Interviewer: The target is bacterial large ribosomal subunit protein bL21: MSYAIIETGGKQYRVEVGRFYDVELLEAEPDSKLTIDKVLFANLDGDISIGQPIVDNASVEVTVLRHLKAKKVIVYKMRPKKKTRRKNGHRQPLSRIMVEAINLSGKAA

The starting nanobody, numbered sequentially along its chain, is: QVQLQESGGGLVQPGGSLRLSCAASGTIAGIDSLGWYRQAPGKERELVASIYKDGEAYYAESVEGRFTISRDNVKNTLYLQMNSLKPEDTAMYYCRDYDSNSWGQGTQVTVSS

Predicted starting complex, target first:
């Protein structure tokens, strides 16, 4: 089983090849390919590489499928003794990506 | 490593339909992700659709609403139902097993205007 932990948009994601992920909005156009170099950890079929803080010569290739807004999140303000819940809609801008490959120098997944 | 063989391509008029099949040499029931890609002449291979073993499917924006991916774990076959075909869908279509990073040899789809 192969996976990596990547960092993009200030957040970390555990990714596997062949899966879709919604990550912080990327600058790439839909249907474009992008390489993510900020890899914190990789496990390539049991061969573990741990970043210090970045795994050298590691990358994750992705295809950007589309840009979207996250599922609406209702943010409640809770008030003691009274409460009327106040609904605030918030939709985080995201990019949906397909993980195409996890690469490590001299190894590939 | 599973071997994959696509079939079902051909020549079709705009607005027509085709169903592509991808036969596997072994069981696909344990494969987490399978997908269809396409490559038009002079272009890079692009993702068309993918499907998880639980049946959840994802589609490229350009084909959403027109194409349907499915998998038949009894017949060990991945399908792509293509409806409302456009000339822009003309390409060599490939199936992919993400678990082993295996590809089929491709089947040509041509939509003549």
């Amino acid at each position: 089983m192969s996976y990596a932990i990547i960092e993009t948009g200030g957040k970390q994601y555990r990714v596997e090849v062949g899966r879709f992920y919604d990550v912080e909005l990327l600058e790439a156009e839909p249907d474009s390919k992008l390489t993510i170099d900020k890899v914190l950890f990789a496990n390539l079929d049991g061969d573990i590489s741990i970043g210090q803080p970045i795994v050298d010569n590691a990358s994750v290739e992705v295809t950007v499928l589309r840009h979207l807004k996250a599922k609406k999140v209702i943010v409640y303000k809770m008030r003691p003794k009274k409460k009327t819940r106040r609904k605030n809609g918030h939709r985080q801008p995201l990019s949906r990506i397909m993980v195409e490959a996890i690469n490590l120098s001299g190894k590939a997944a | 490593q599973v071997q994959l063989q696509e079939s079902g391509g051909g020549l079709v008029q705009p607005g027509g339909s085709l169903r592509l099949s991808c036969a596997a040499s072994g069981t696909i029931a344990g494969i987490d992700s399978l997908g269809w890609y396409r490559q038009a002449p002079g272009k890079e291979r692009e993702l068309v659709a993918s499907i998880y073993k639980d049946g959840e499917a994802y589609y490229a924006e350009s084909v959403e609403g027109r194409f349907t991916i499915s998998r038949d774990n009894v017949k060990n076959t991945l399908y792509l139902q293509m409806n409302s075909l456009k000339p822009e869908d003309t390409a060599m279509y490939y199936c992919r097993d993400y678990d082993s990073n295996s590809w089929g040899q491709g089947t040509q789809v041509t939509v003549s205007s």

Every structure here is modelled, and every verdict on binding is a prediction from those models, not a measurement.

Trial 1 is Y52->F in the binder's CDR2, where the tyrosine rests against the target's R19. What happens?

Designer: The swap is predicted to diminish binding, and the model cannot place the variant reliably. Phenylalanine keeps the ring but lacks the hydroxyl, so a polar group may matter beside that arginine.

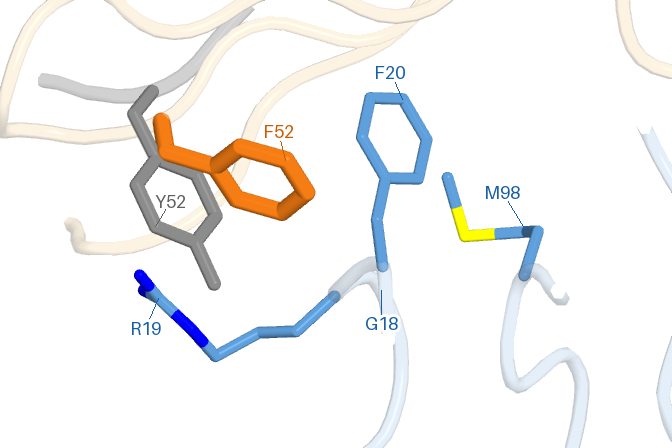
Y52->F near target G18, R19 and F20, with the old side chain gray, the new one orange and target residues blue. In every panel, a dashed line is a polar contact in that particular model; only those that persist from model to model count as bonds in the text.

Interviewer: Trial 2 is S33->N in CDR1. The serine sits against target G18 and hydrogen-bonds to its backbone. How does asparagine fare?

Designer: It is predicted to diminish binding, and no dependable pose emerges. Glycine lets a partner come right up to the backbone, and asparagine may be too long to bond at such close range.

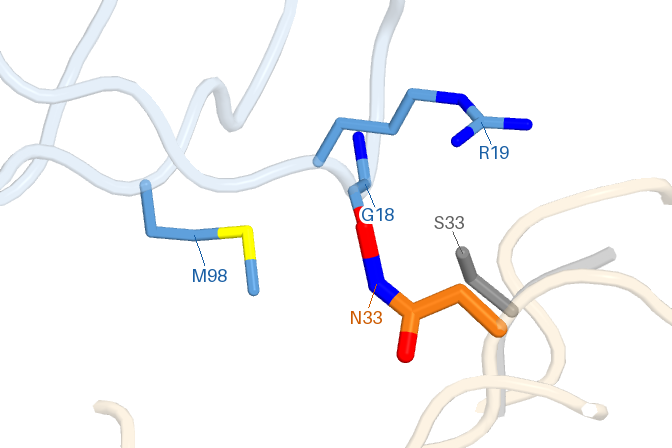
S33->N beside target G18 and R19.

Interviewer: Trial 3 combines Y52->N with Y98->A in CDR3. The binder's Y52 touches target R19, while its Y98 lies against target G18 and M98.

Designer: Together they are expected to diminish binding, and the docking becomes uncertain. Removing two rings probably costs contact surface, but I cannot divide the loss between the swaps.

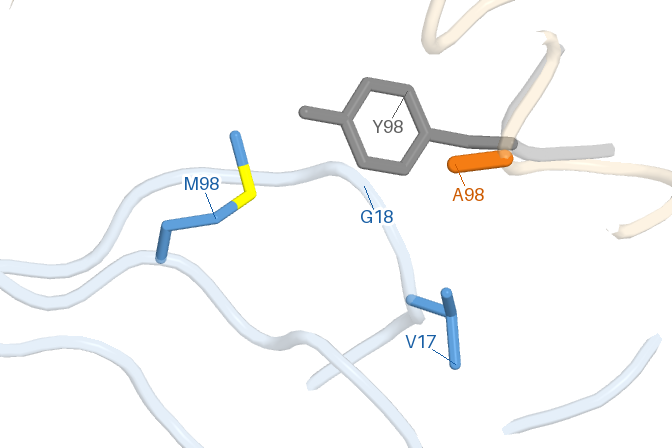
Y98->A overlaid on the earlier pose, near target V17, G18 and M98.

Interviewer: What about trial 4, S50->T? That CDR2 serine touches the target's F20.

Designer: Although it adds only a methyl group, threonine is predicted to diminish binding. There is no trustworthy pose to inspect, but branching so near the backbone may be awkward here.

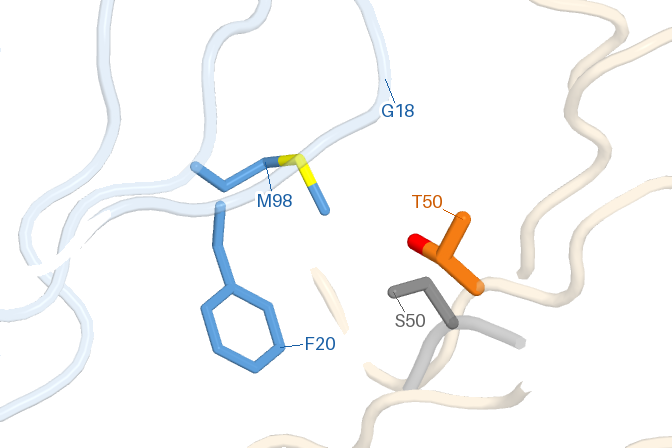
S50->T near target G18, F20 and M98.

Interviewer: Trial 5 pairs S33->G with Y52->D, changing the serine bonded to target G18 and the tyrosine against target R19.

Designer: The prediction is diminished binding, with no settled arrangement. Aspartate might seem a natural partner for arginine, but it is short, and glycine gives up the serine hydroxyl. Either change could be responsible.

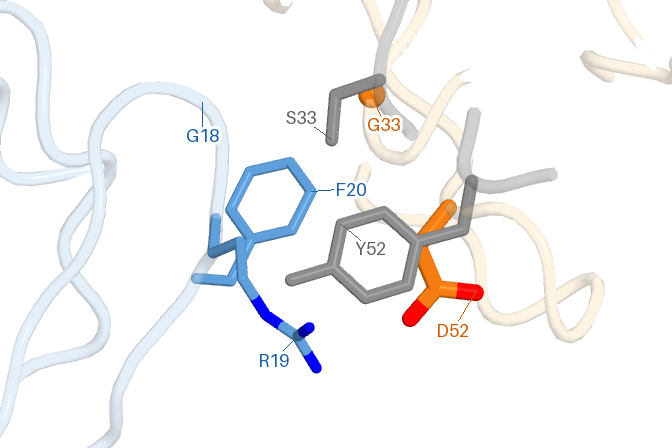
Y52->D and S33->G near target G18, R19 and F20.

Interviewer: Trial 6 is S33->F. What does a ring do in place of the serine that bonds to target G18?

Designer: It is predicted to diminish binding and leaves the binder's placement unclear. Phenylalanine has no side-chain group to renew that bond, and it probably crowds the target's backbone.

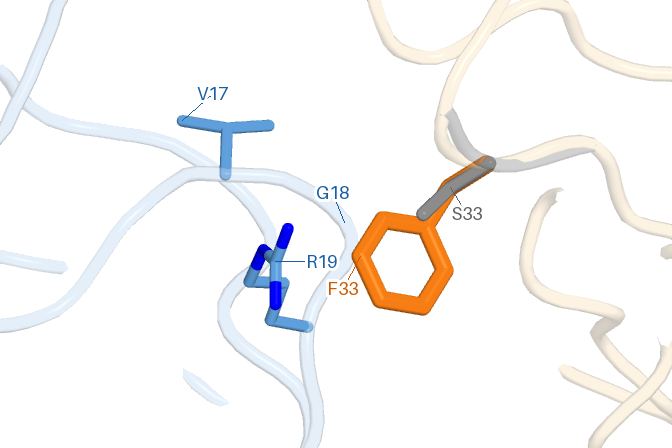
S33->F overlaid on the earlier pose, near target V17, G18 and R19.

Interviewer: Trial 7 is N101->Q in CDR3, where the asparagine has no consistent contact with the target.

Designer: Predicted binding is essentially unchanged, so the swap is not kept. The longer glutamine only grazes target V17 and A109, which suggests this position is peripheral.

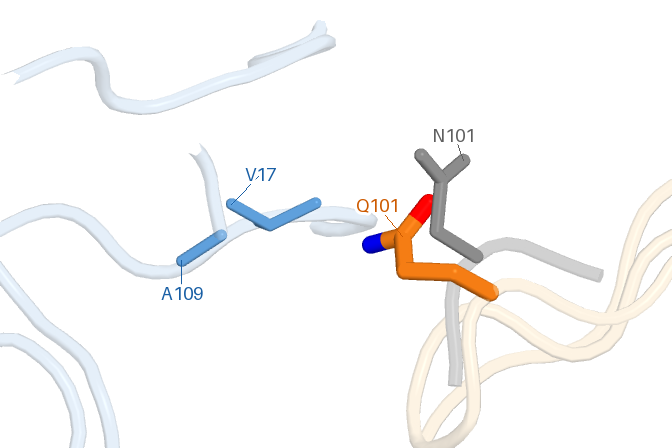
N101->Q with target V17 and A109.

Interviewer: In trial 8, S50->D replaces the serine next to target F20. What comes of that?

Designer: Aspartate is expected to diminish binding, and the model finds no convincing fit. A likely difficulty is burying a negative charge beside a nonpolar ring, which offers nothing to replace the water the charge loses.

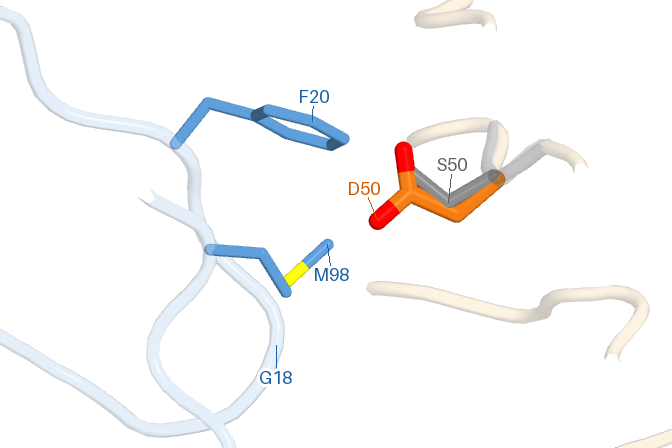
S50->D overlaid on the earlier pose, near target G18, F20 and M98.

Interviewer: Trial 9 is R96->Q in the binder's CDR3. This arginine forms a salt bridge with target E100 and also hydrogen-bonds to its backbone.

Designer: That is predicted to diminish binding, with the pose left in doubt. Glutamine can donate hydrogen bonds, but it is shorter and neutral, so it probably cannot serve both the acid and the backbone.

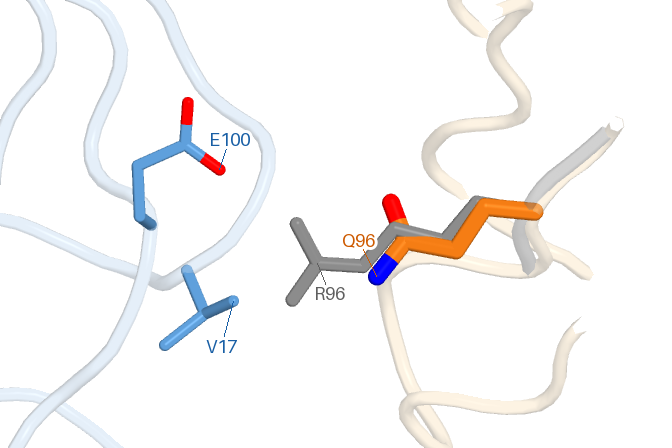
Binder R96->Q overlaid on the earlier pose, near target V17 and E100.

Interviewer: Trial 10 brings D32->R and S50->K. In CDR1, D32 forms a salt bridge with target R19 but also lies near the like charge of target E16. The binder's S50 touches F20.

Designer: The pair is predicted to diminish binding, and no reliable complex forms in the model. Arginine might suit E16, but it would repel R19, while lysine puts a charge beside a nonpolar patch. The two effects cannot be separated.

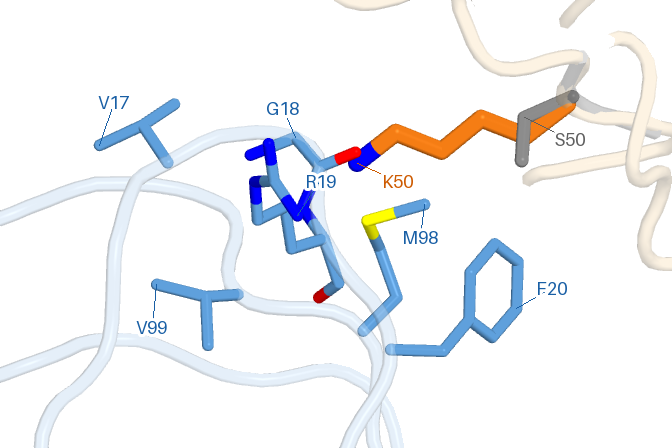
S50->K overlaid on the earlier pose, near target G18, R19, F20 and M98.

Interviewer: And trial 11, S33->V, at the serine that hydrogen-bonds to target G18?

Designer: Valine is also expected to diminish binding, again without a credible pose. It is fairly small, but branched and without a hydroxyl. Taken with the other swaps here, that suggests the site needs both serine's size and its hydrogen bond.

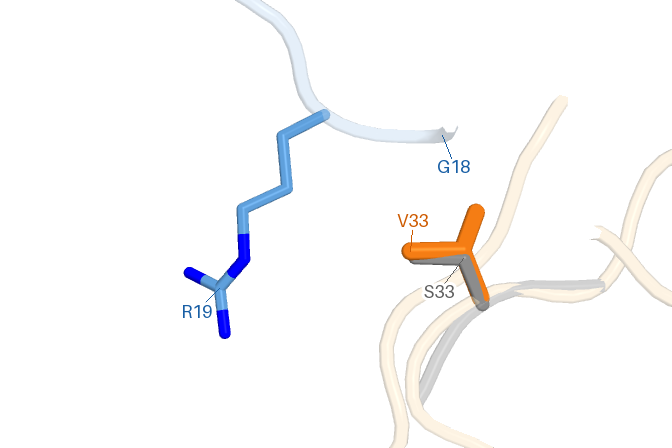
S33->V overlaid on the earlier pose, beside target G18 and R19.

Interviewer: Trial 12 is Y58->L in CDR2. The tyrosine lies against the target's F20 and the target's own R96.

Designer: Leucine is predicted to boost binding, and this becomes the best design so far. It keeps both contacts and adds target L65 and M98, while the binder's S62 gains a hydrogen bond to target D31. A compact aliphatic side chain may settle into this mostly hydrophobic patch more easily than a flat ring.

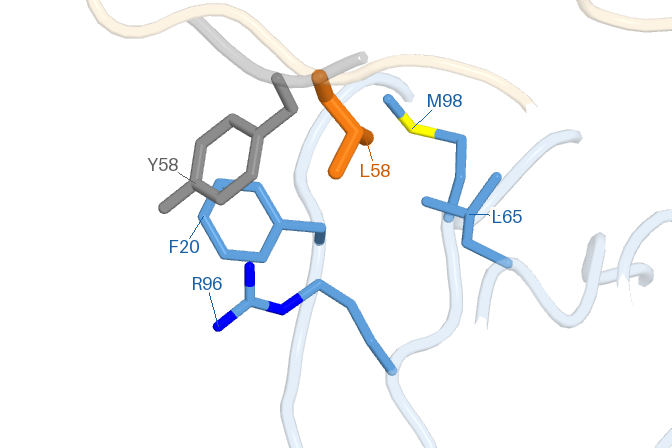
Y58->L among target F20, L65, R96 and M98.

Interviewer: Building on that design, trial 13 makes E56->Q in CDR2 and Y98->R. The binder's E56 touches target F20, and its Y98 covers target G18.

Designer: These are predicted to diminish binding sharply, and the model loses any clear docking. One swap removes a negative charge and the other replaces a ring with a positive charge, which may be unwelcome with target R19 nearby. Neither is tested alone.

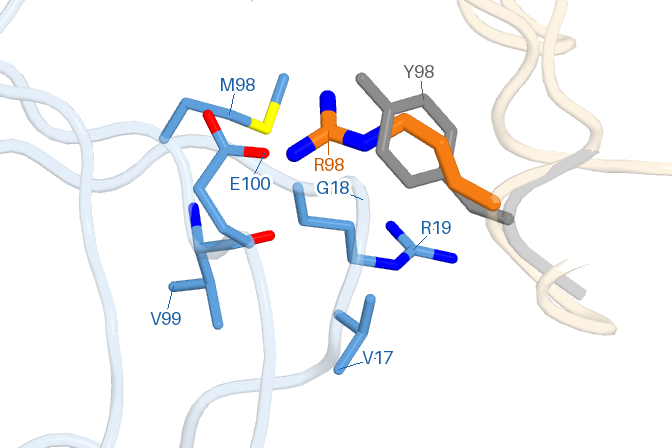
Y98->R overlaid on the earlier pose, near target G18, R19, M98 and E100.

Interviewer: Trial 14 makes two CDR3 swaps, R96->H and Y98->I. The arginine holds target E100 by its side chain and backbone, and the tyrosine rests on target G18.

Designer: Predicted binding is greatly diminished, with no firm pose. Histidine is short and mostly neutral, so it probably cannot keep the salt bridge, which fits the glutamine result. Losing the flat ring over G18 may contribute too.

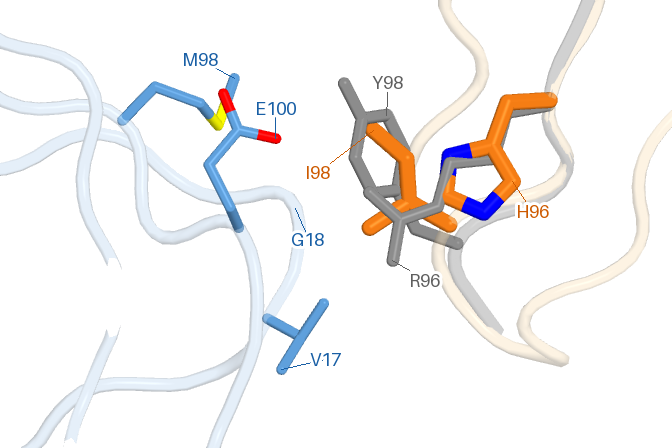
Y98->I and R96->H overlaid on the earlier pose, near target G18, M98 and E100.

Interviewer: Trial 15 is D32->W with Y98->V. The aspartate pairs with target R19, and the tyrosine lies on target G18. What is the result?

Designer: The combination is predicted to diminish binding. Tryptophan leans on R19 without the salt bridge, and valine touches target M98 instead of G18. The new contacts apparently do not repay the old ones. Every replacement of binder Y98 accompanies a loss, though always alongside another swap.

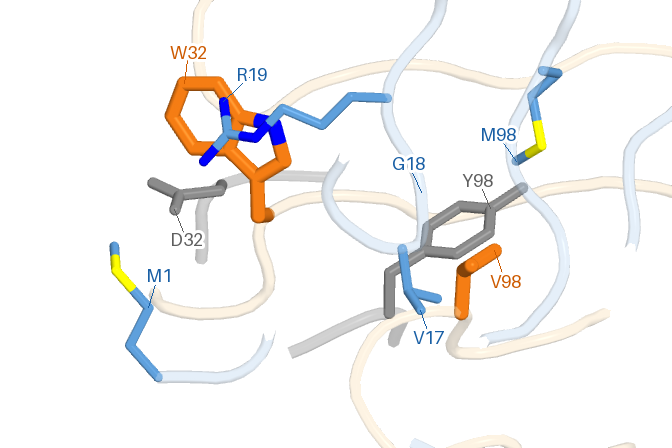
Y98->V and D32->W near target G18, R19 and M98.

Interviewer: Trial 16 changes two CDR2 tyrosines, Y52->Q and Y59->N. In the best design so far, Y52 rests on target R19 and Y59 only brushes target L65.

Designer: This pair is predicted to boost binding, and both swaps carry forward. Q52 hydrogen-bonds to R19, and N59 bonds through its backbone to target R66. The binder's E61 also gains a salt bridge with R66, while its L58 loses touch with target M98.

Glutamine may offer a polar group that phenylalanine lacks and a reach that asparagine and aspartate lack. Still, neither swap can take sole credit, and the backbone bond does not require asparagine, since Y59 makes it in the starting design.

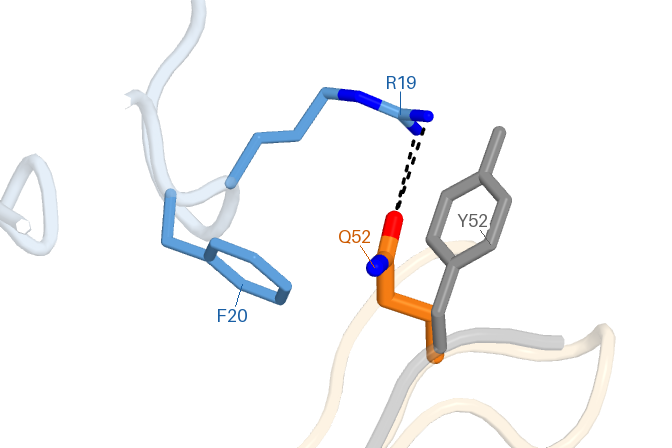
Y52->Q beside target R19 and F20.

Interviewer: Trial 17 adds S50->N to that design, in which the serine makes only glancing contact with target M98.

Designer: Asparagine is expected to boost binding, giving a new best design so far. It sits against M98, and the binder's Q52 gains a hydrogen bond to the G18 backbone and a contact with F20. Binder D32 is no longer close to target E16, although the salt bridge from binder E61 to target R66 disappears.

A modest, neutral side chain without threonine's early branch may fill the space and help position Q52. The surroundings have changed since the earlier swaps at 50, so the comparison is imperfect.

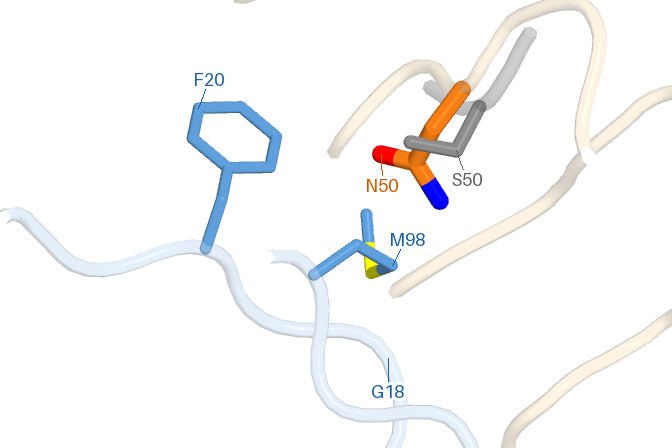
S50->N near target G18, F20 and M98.

Interviewer: Trial 18 is N50->Y, replacing the asparagine that lies against target M98. How does that go?

Designer: It is predicted to diminish binding by a wide margin, so asparagine stays. The tyrosine touches target G18, F20 and M98 and bonds to the G18 backbone, and binder L58 reaches target R96. But binder Q52 loses its hydrogen bonds to both G18 and R19. The ring seems to make its own contacts at its neighbour's expense.

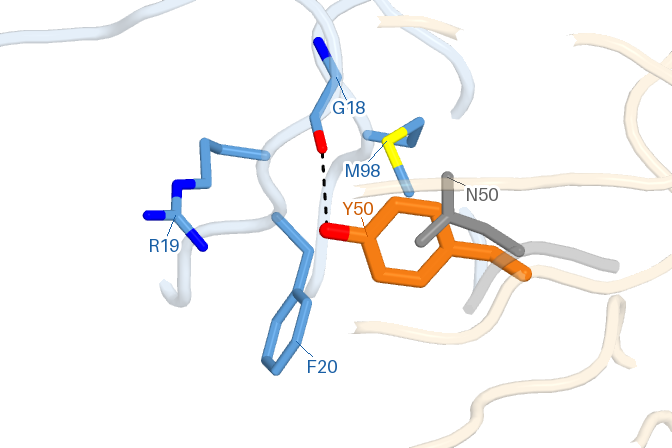
N50->Y among target G18, R19, F20 and M98.

Interviewer: Trial 19 is L58->Y, which restores the starting residue. The leucine currently sits against target F20 and L65.

Designer: The reversal is predicted to diminish binding substantially and is not kept. Tyrosine retains both contacts and adds target R96, while binder N50 gains F20 and binder Y98 gains target M98. Those contacts do not explain the loss, but the preference for leucine now holds in two different backgrounds.

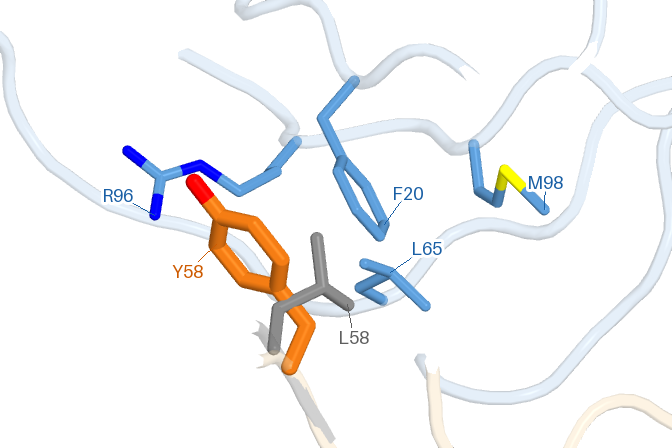
L58->Y among target F20, L65, R96 and M98.

Interviewer: Which design is best overall?

Designer: The one from trial 17, carrying S50->N, Y52->Q, Y58->L and Y59->N, all in CDR2. It is predicted to boost binding greatly over the start, though the modelled interface is only moderately certain.

Its sequence is: QVQLQESGGGLVQPGGSLRLSCAASGTIAGIDSLGWYRQAPGKERELVANIQKDGEALNAESVEGRFTISRDNVKNTLYLQMNSLKPEDTAMYYCRDYDSNSWGQGTQVTVSS

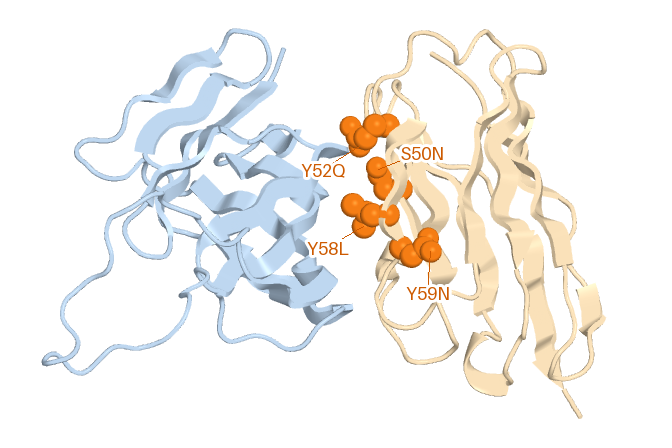
The whole final complex, with the target pale blue, the binder pale orange and the side chains that differ from the start as orange spheres.

Interviewer: What does this target want from a binder?

Designer: Along target G18, R19 and F20, the predictions favor precise hydrogen bonding. That means a small serine at binder position 33 for the G18 backbone, and a longer, neutral glutamine at 52 that reaches both G18 and R19. On the hydrophobic patch, they favor leucine at 58 against F20 and L65, and a modest, uncharged asparagine at 50 against M98.

They also favor keeping the binder's R96 paired with target E100 and, on less direct evidence, its Y98 over G18. Asparagine at 59 bonds to R66 through its backbone, so its side-chain needs are less clear. The framework contributes as well, though no trial changes it: Y37 meets target E100, L47 meets M98, E44 and R45 hold K33, E61 and S62 hold D31, and E64 pairs with R66.

The predictions argue against anything larger than serine at 33, a charge, early branch or large ring at 50, tyrosine at 58, and losing the positive charge at binder 96. They favor side chains that fit together with their neighbours, even over ones that touch more of the target.